Client: This site mixes exposed aromatic rings and methionines with charges of both signs. How does a binder cover the greasy parts while giving the charges suitable partners? The target is a bacterial protein containing a tyrosine-specific protein phosphatase domain.

Target: MERPIQNCYWVEPGKLLAGEYPREPDHAPSLTKLRALRDAGVSAFIDLTEAVEAQAWGWVKPYDDMIDGASHERFPIADMGIPDSSALTTAALDAIDRHIEEGRTVYVHCFGGVGRTGVIVGCWLVRHGRTGDEALERLDELWQDCPKSSRHPRSPQMPEQMDYIRNWPNPTPKGSAQPTT

Starting minibinder, 67 residues: MRNIDLVMELAKMSPEELREFIEEMGSEEALKILEEVLEAMERGDERERLEFIRDIAAVILERERRR

Here is the predicted structure of the unmutated complex.
């Protein structure tokens, strides 16, 4: 499946796309990039950046006003870090799966699309049937399809991020409502 | 110190300051990444420059966490 923007990759074609922050330093290129994502069917944005990053760069700021009709939800993870709690990770994965079940295409991102995005994609792969090691191997395959991998050969970036995926609980796959009695 | 504060500090360094910092740290990996920073600066590619600066920060953070 074609990439709608340069530095992204399909985790699950038509359902889950992962990549870098969908803005650029200038407004017009930001609009072009966000429109490309929307035209590809993305209607749910999962943002892993912290709000403080906008203070650092100015252009890592909310883009809600540029994605008319799409949802934006933030699940902040410290840059080069891991989620502060398993509850944060679970909430992000639940949001992704809920949107997919509703027939939406989801874009999950951080700043570079390498580290924190890799953590959430890896944990999503574990949730959907893989062991931690299988998820890391699959994530590596997917990452190599992203052009950014030529300069950033690994996703995620940090050993503790890889360990986070490796140790993420390998539960019953969360693709649908669980049976209830 | 927040990880983003480290990135901001590195991003403010001149190429000479950054090289001296990395050489004092003794990291061959960070020196290789510095080459990418310099190339991005030559192209005027601010996004790439900042991404490689974040990679240097990642090397620093990993060394600190091993302690």
């Amino acid at each position: 499946m074609e990439r709608p923007i340069q530095n992204c990759y399909w985790v699950e074609p038509g359902k889950l796309l992962a990549g870098e922050y969908p803005r650029e330093p200038d407004h017009a290129p930001s609009l072009t990039k966000l429109r490309a994502l929307r035209d590809a069917g993305v209607s749910a944005f999962i943002d892993l950046t912290e709000a403080v990053e906008a203070q650092a760069w100015g252009w890592v700021k909310p883009y809600d006003d540029m994605i008319d009709g799409a949802s934006h939800e933030r699940f902040p993870i410290a840059d080069m870090g891991i989620p502060d709690s398993s509850a944060l990770t679970t909430a992000a994965l639940d949001a992704i799966d809920r949107h997919i079940e509703e027939g939406r295409t989801v874009y999950v991102h951080c700043f570079g699309g390498v580290g924190r995005t890799g953590v959430i994609v890896g944990c999503w792969l574990v949730r959907h049937g893989r062991t931690g090691d299988e998820a890391l191997e699959r994530l590596d395959e997917l990452w190599q399809d992203c052009p950014k991998s030529s300069r950033h050969p690994r996703s995620p970036q940090m050993p503790e991020q890889m360990d986070y995926i490796r140790n993420w609980p390998n539960p019953t796959p969360k693709g649908s409502a669980q049976p209830t009695t | 110190m927040r990880n983003i504060d480290l990135v901001m500090e590195l991003a403010k360094m001149s190429p000479e300051e950054l090289r001296e910092f990395i050489e004092e740290m003794g990291s061959e990996e960070a020196l290789k990444i510095l080459e990418e920073v310099l190339e991005a600066m030559e192209r005027g590619d601010e996004r790439e420059r900042l991404e490689f600066i974040r990679d240097i920060a990642a090397v620093i953070l990993e060394r600190e966490r091993r302690r």

Consultant: The structures and binding changes here are all computed, not measured. The binder initially meets the site mainly through helix 4, with helix 1 resting against the target's A56 and W57.

Client: What does M25V+R54L do?

Consultant: It is predicted to impair binding, so the starting design stays. Binder R54, in helix 4, forms salt bridges with target E53 and D79, which leucine cannot make, while M25, in helix 2, has no lasting target contact. The variant cannot be placed reliably. Losing those bridges is a plausible cause, but the two edits are not separated.

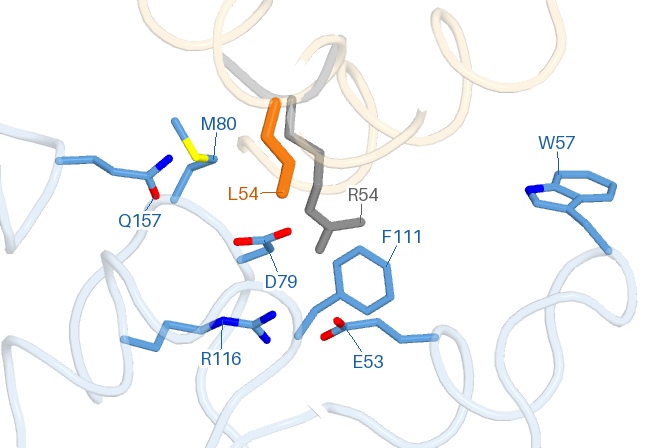
R54L near target E53, D79 and F111, with the old side chain gray, the new one orange and target residues blue. Only one of the repeated predictions is pictured each time, with dashes for its possible hydrogen bonds; the text goes by what most predictions agree on, which may be fewer bonds.

Client: And L61F?

Consultant: Predicted binding weakens. This helix 4 leucine lies against target M80, whereas phenylalanine meets M158, and the bridge from binder R54 to target E53 disappears. The ring may fit poorly beside M80.

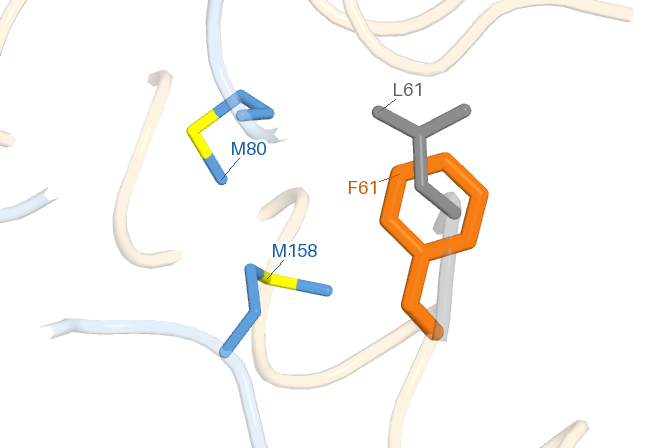
L61F with target M80 and M158.

Client: What about R49Y+R54H?

Consultant: The pair is predicted to improve binding and becomes the best design so far. Binder H54 gives up arginine's salt bridges but hydrogen-bonds to target D79, keeps touching F111 and adds W57. It also removes a positive charge from beside target R116. A compact polar ring seems to suit this setting, though the credit cannot be assigned to it alone, even with neither arginine nor tyrosine at binder position 49 steadily touching the target.

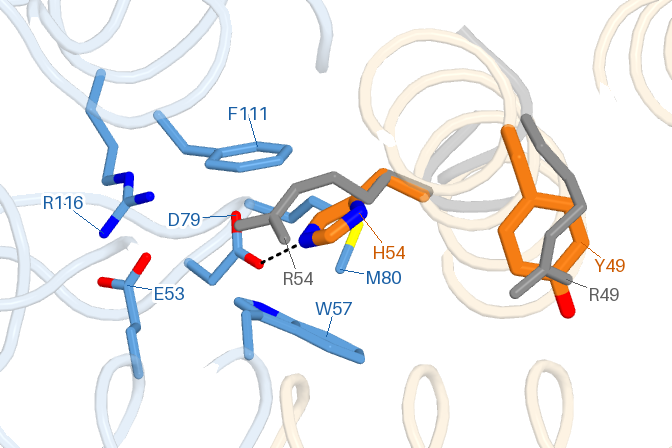
R49Y+R54H with target E53, W57, D79, F111 and R116.

Client: With those carried forward, what does M8I do?

Consultant: Predicted binding is essentially unchanged, and M8 stays. Either side chain on helix 1 covers target A56 and W57, so isoleucine appears to do the same hydrophobic job.

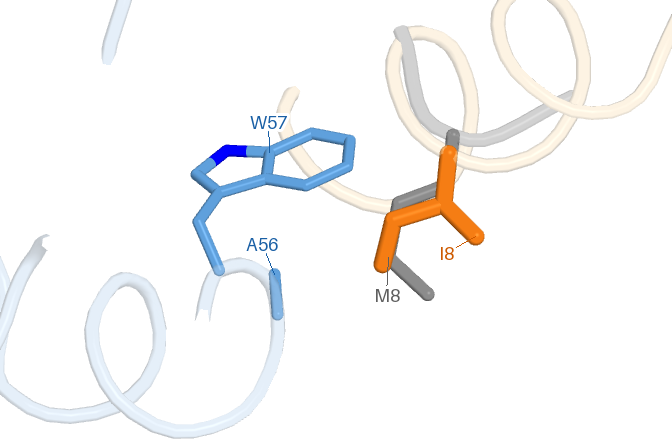
M8I with target A56 and W57.

Client: How does L61Y fare?

Consultant: It is predicted to impair binding severely. Like phenylalanine, tyrosine trades target M80 for M158. Both results suggest that an aliphatic side chain against M80 serves better here than an aromatic ring.

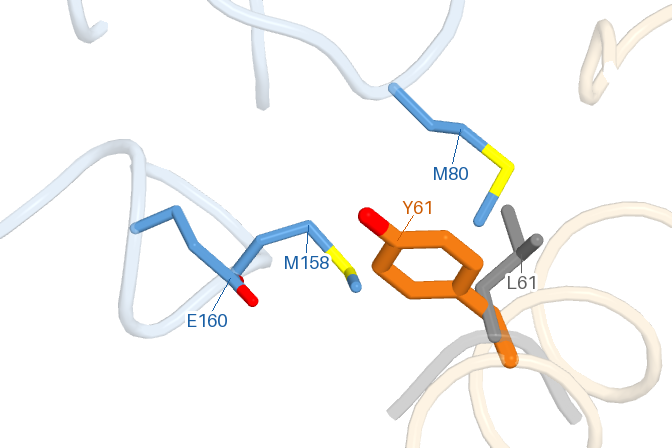
L61Y with target M80, M158 and E160.

Client: And L50I?

Consultant: This edit is predicted to improve binding, and it joins the best design so far. Both isomers, in helix 4, touch target W57, W59 and F111. Around them, binder E46 gains packing against target W59, binder H54 shifts from target F111 to M80, and binder I4 loosens from target W57. The altered branching may let neighbours settle more favorably.

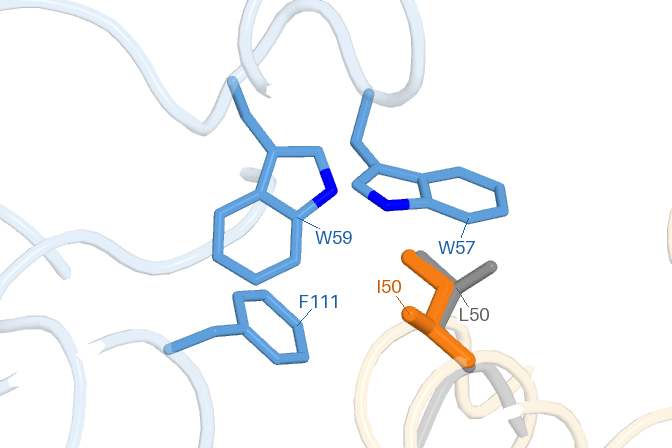
L50I with target W57, W59 and F111.

Client: What happens with R2D?

Consultant: Predicted binding falls sharply. Binder R2, in the loop before helix 1, only grazes target V52, and aspartate makes no lasting contact. Farther away, binder E46 loses its contact with target P25 and its hydrogen bond to W59. The local contacts do not explain so large an effect.

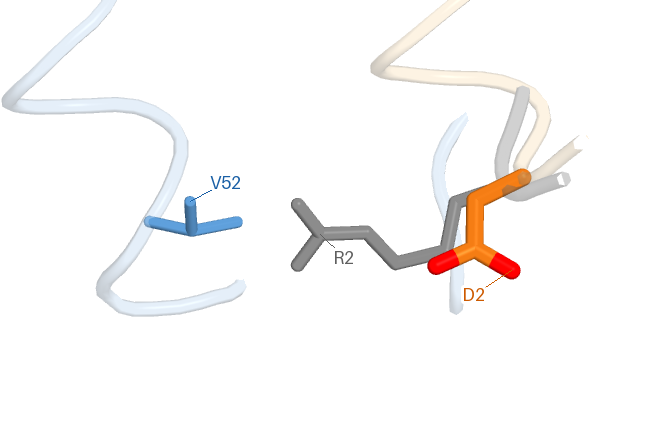
R2D with target V52.

Client: What about F52I?

Consultant: It is predicted to impair binding greatly. The helix 4 phenylalanine spans target R151 and H152, while isoleucine reaches only R151. A broad ring probably matches those flat side chains better than a short, branched group does.

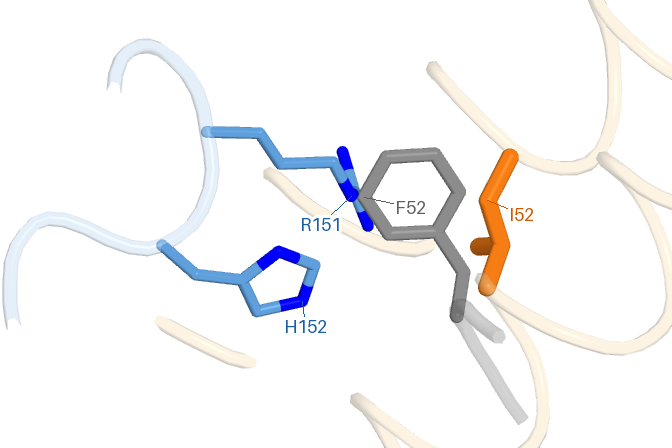
F52I with target R151 and H152.

Client: And R2S+R47Q?

Consultant: A large loss of binding is predicted. Binder R47, in helix 4, forms salt bridges with target E20 and E24, hydrogen-bonds to the backbone of Y21 and R23, and leans on W59. Glutamine is shorter and uncharged, and the variant has no dependable placement. Disrupting that network is a likely cause, but losing binder R2 may also matter.

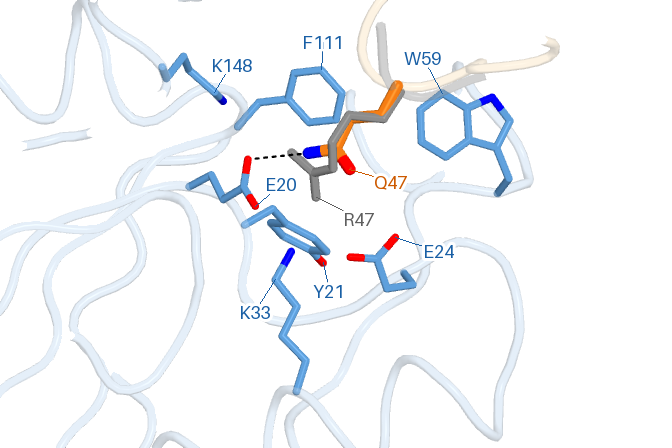
R47Q with target E20, Y21, E24 and W59.

Client: What does M8F do?

Consultant: It is predicted to impair binding markedly. In the best design so far, binder M8 touches only target A56. Phenylalanine adds W57, but binder E46 loses its hold on target W59. The rigid ring may gain its contact by disturbing the fit elsewhere.

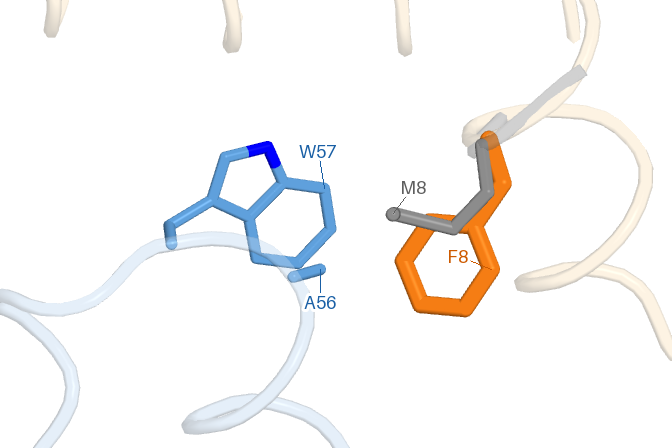
M8F with target A56 and W57.

Client: How about R47V?

Consultant: Modelled binding is far weaker. Valine can supply neither the salt bridges to target E20 and E24 nor arginine's hydrogen bonds to the backbone, and no trustworthy arrangement of the complex emerges. This edit isolates binder R47, whose reach and charge appear valuable despite the positive target residues K33 and K148 nearby.

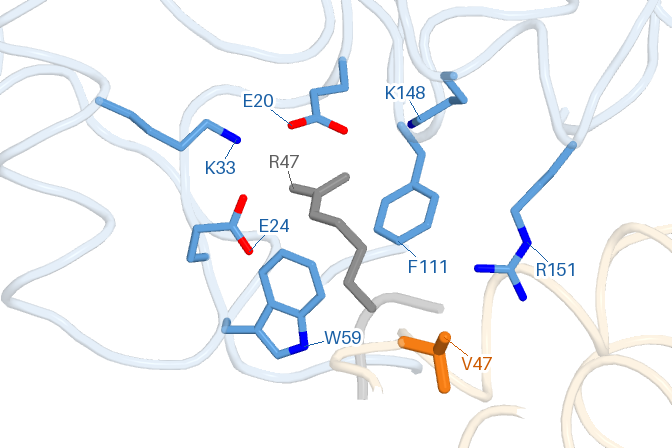
R47V, overlaid on the earlier design's pose, with target E20, E24, K33, W59 and K148.

Client: And I4N?

Consultant: This is predicted to impair binding strongly. Binder I4, in helix 1, brushes target V52, A56, W57 and D79, while asparagine only skims D79. The neighbouring binder N3 also loses its hydrogen bond to the backbone of target D79. Even light hydrophobic contact may help seat this helix.

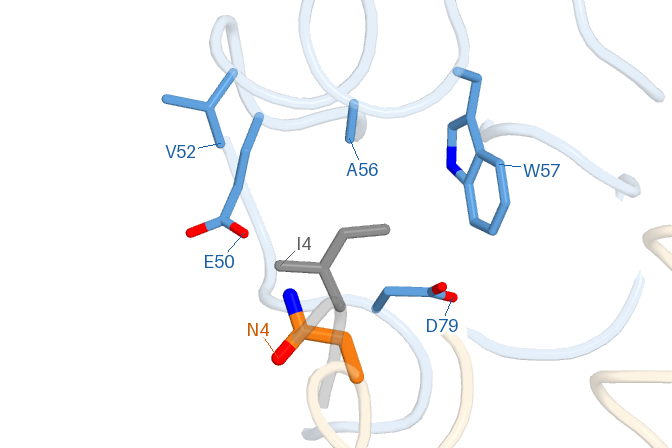
I4N with target V52, A56, W57 and D79.

Client: What comes of E62F?

Consultant: Predicted binding drops steeply. Binder E62, in helix 4, rests on target P159, and phenylalanine adds M158. Meanwhile, binder E46 leaves target P25 and loses its hydrogen bond to W59, and binder E51 leaves target F111. More hydrophobic contact at this end might unsettle the rest of the helix.

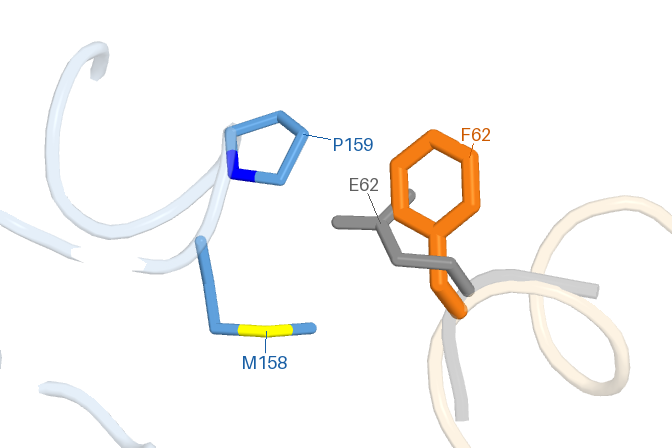
E62F with target M158 and P159.

Client: What about R43F+E46K?

Consultant: Together they are predicted to impair binding heavily. Replacing binder R43, in helix 3, removes a like charge near target R151. But binder E46 touches target P25 and hydrogen-bonds to W59, and lysine cannot accept a bond from a tryptophan ring. The variant's placement is uncertain, and either edit could be responsible.

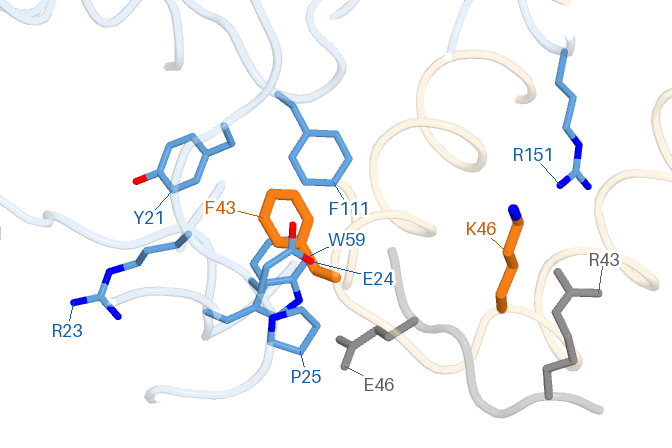
R43F+E46K, overlaid on the earlier design's pose, with target P25, W59 and R151.

Client: And E46P+E62L?

Consultant: Binding is expected to be much weaker. Proline keeps the contact with target P25 but loses W59, while leucine, like phenylalanine at that position, touches target M158 and P159. Binder I50 also loses target W59, and the salt bridge to target R151 passes from binder E36 to E51. Both edits remove a glutamate, and their effects cannot be told apart.

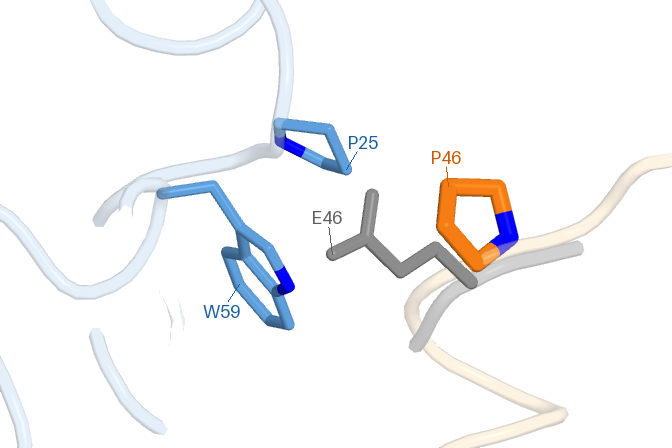
E46P with target P25 and W59.

Client: How does M8W fare?

Consultant: It is predicted to impair binding substantially. Tryptophan reaches target W57 as well as A56, but binder A11 loses target W57 and binder N3 loses its bond to the backbone of target D79. As with phenylalanine, the ring may be too bulky for this position.

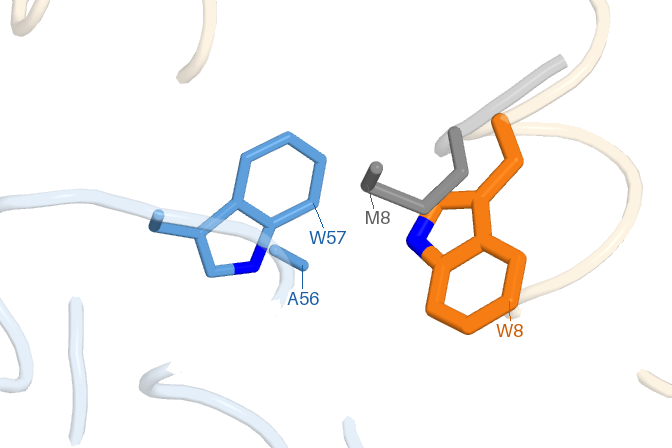
M8W with target A56 and W57.

Client: What does I50A do?

Consultant: It is predicted to improve binding and is kept. Alanine still touches target W57 and F111, though no longer W59. Binder I4, M8 and R47 gain contacts with target E53, Q55 and P25, respectively. Some contacts go, including binder E46's hydrogen bond to target W59 and binder F52's contact with target H152, so neither seems essential. A smaller side chain may let the binder sit more comfortably against the aromatic patch.

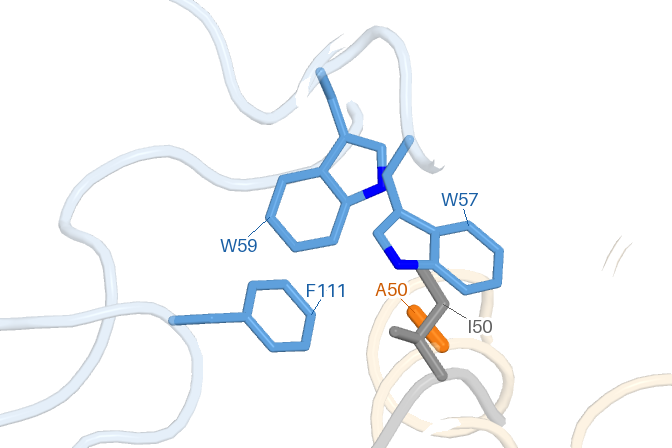
I50A with target W57, W59 and F111.

Client: Which design is best overall?

Consultant: The one carrying R49Y+L50A+R54H relative to the start. It is predicted to bind far better, with a confidently modelled interface in which binder Y49 now also touches target W57.

Final sequence: MRNIDLVMELAKMSPEELREFIEEMGSEEALKILEEVLEAMERGDEREYAEFIHDIAAVILERERRR

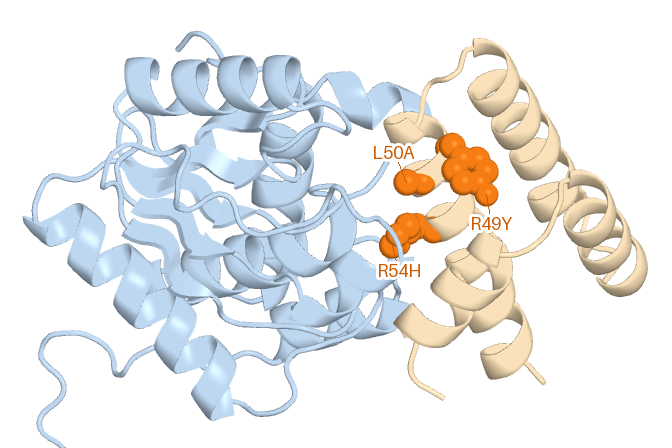
The final complex, with the target pale blue, the binder pale orange and the side chains that differ from the start as orange spheres.

Client: So what does this target want from a binder?

Consultant: The predictions favor an interface carried by helix 4, with arginine at binder position 47 reaching target E20, E24 and the nearby backbone. Against target W57 and F111, they favor a small side chain at 50, with alanine ahead of isoleucine and then leucine. Histidine at 54, bonded to target D79, is favored in combination with tyrosine at 49. They also favor phenylalanine at 52 against target R151 and leucine at 61 against target M80, supported on helix 1 by isoleucine at 4 and methionine or isoleucine at 8.

On the binder, they argue against aromatic rings at 8, 61 and 62, aspartate at 2, asparagine at 4 and short neutral side chains at 47. Keeping the binder's glutamates at 46 and 62 looks prudent, although the evidence for 46 comes only from paired edits.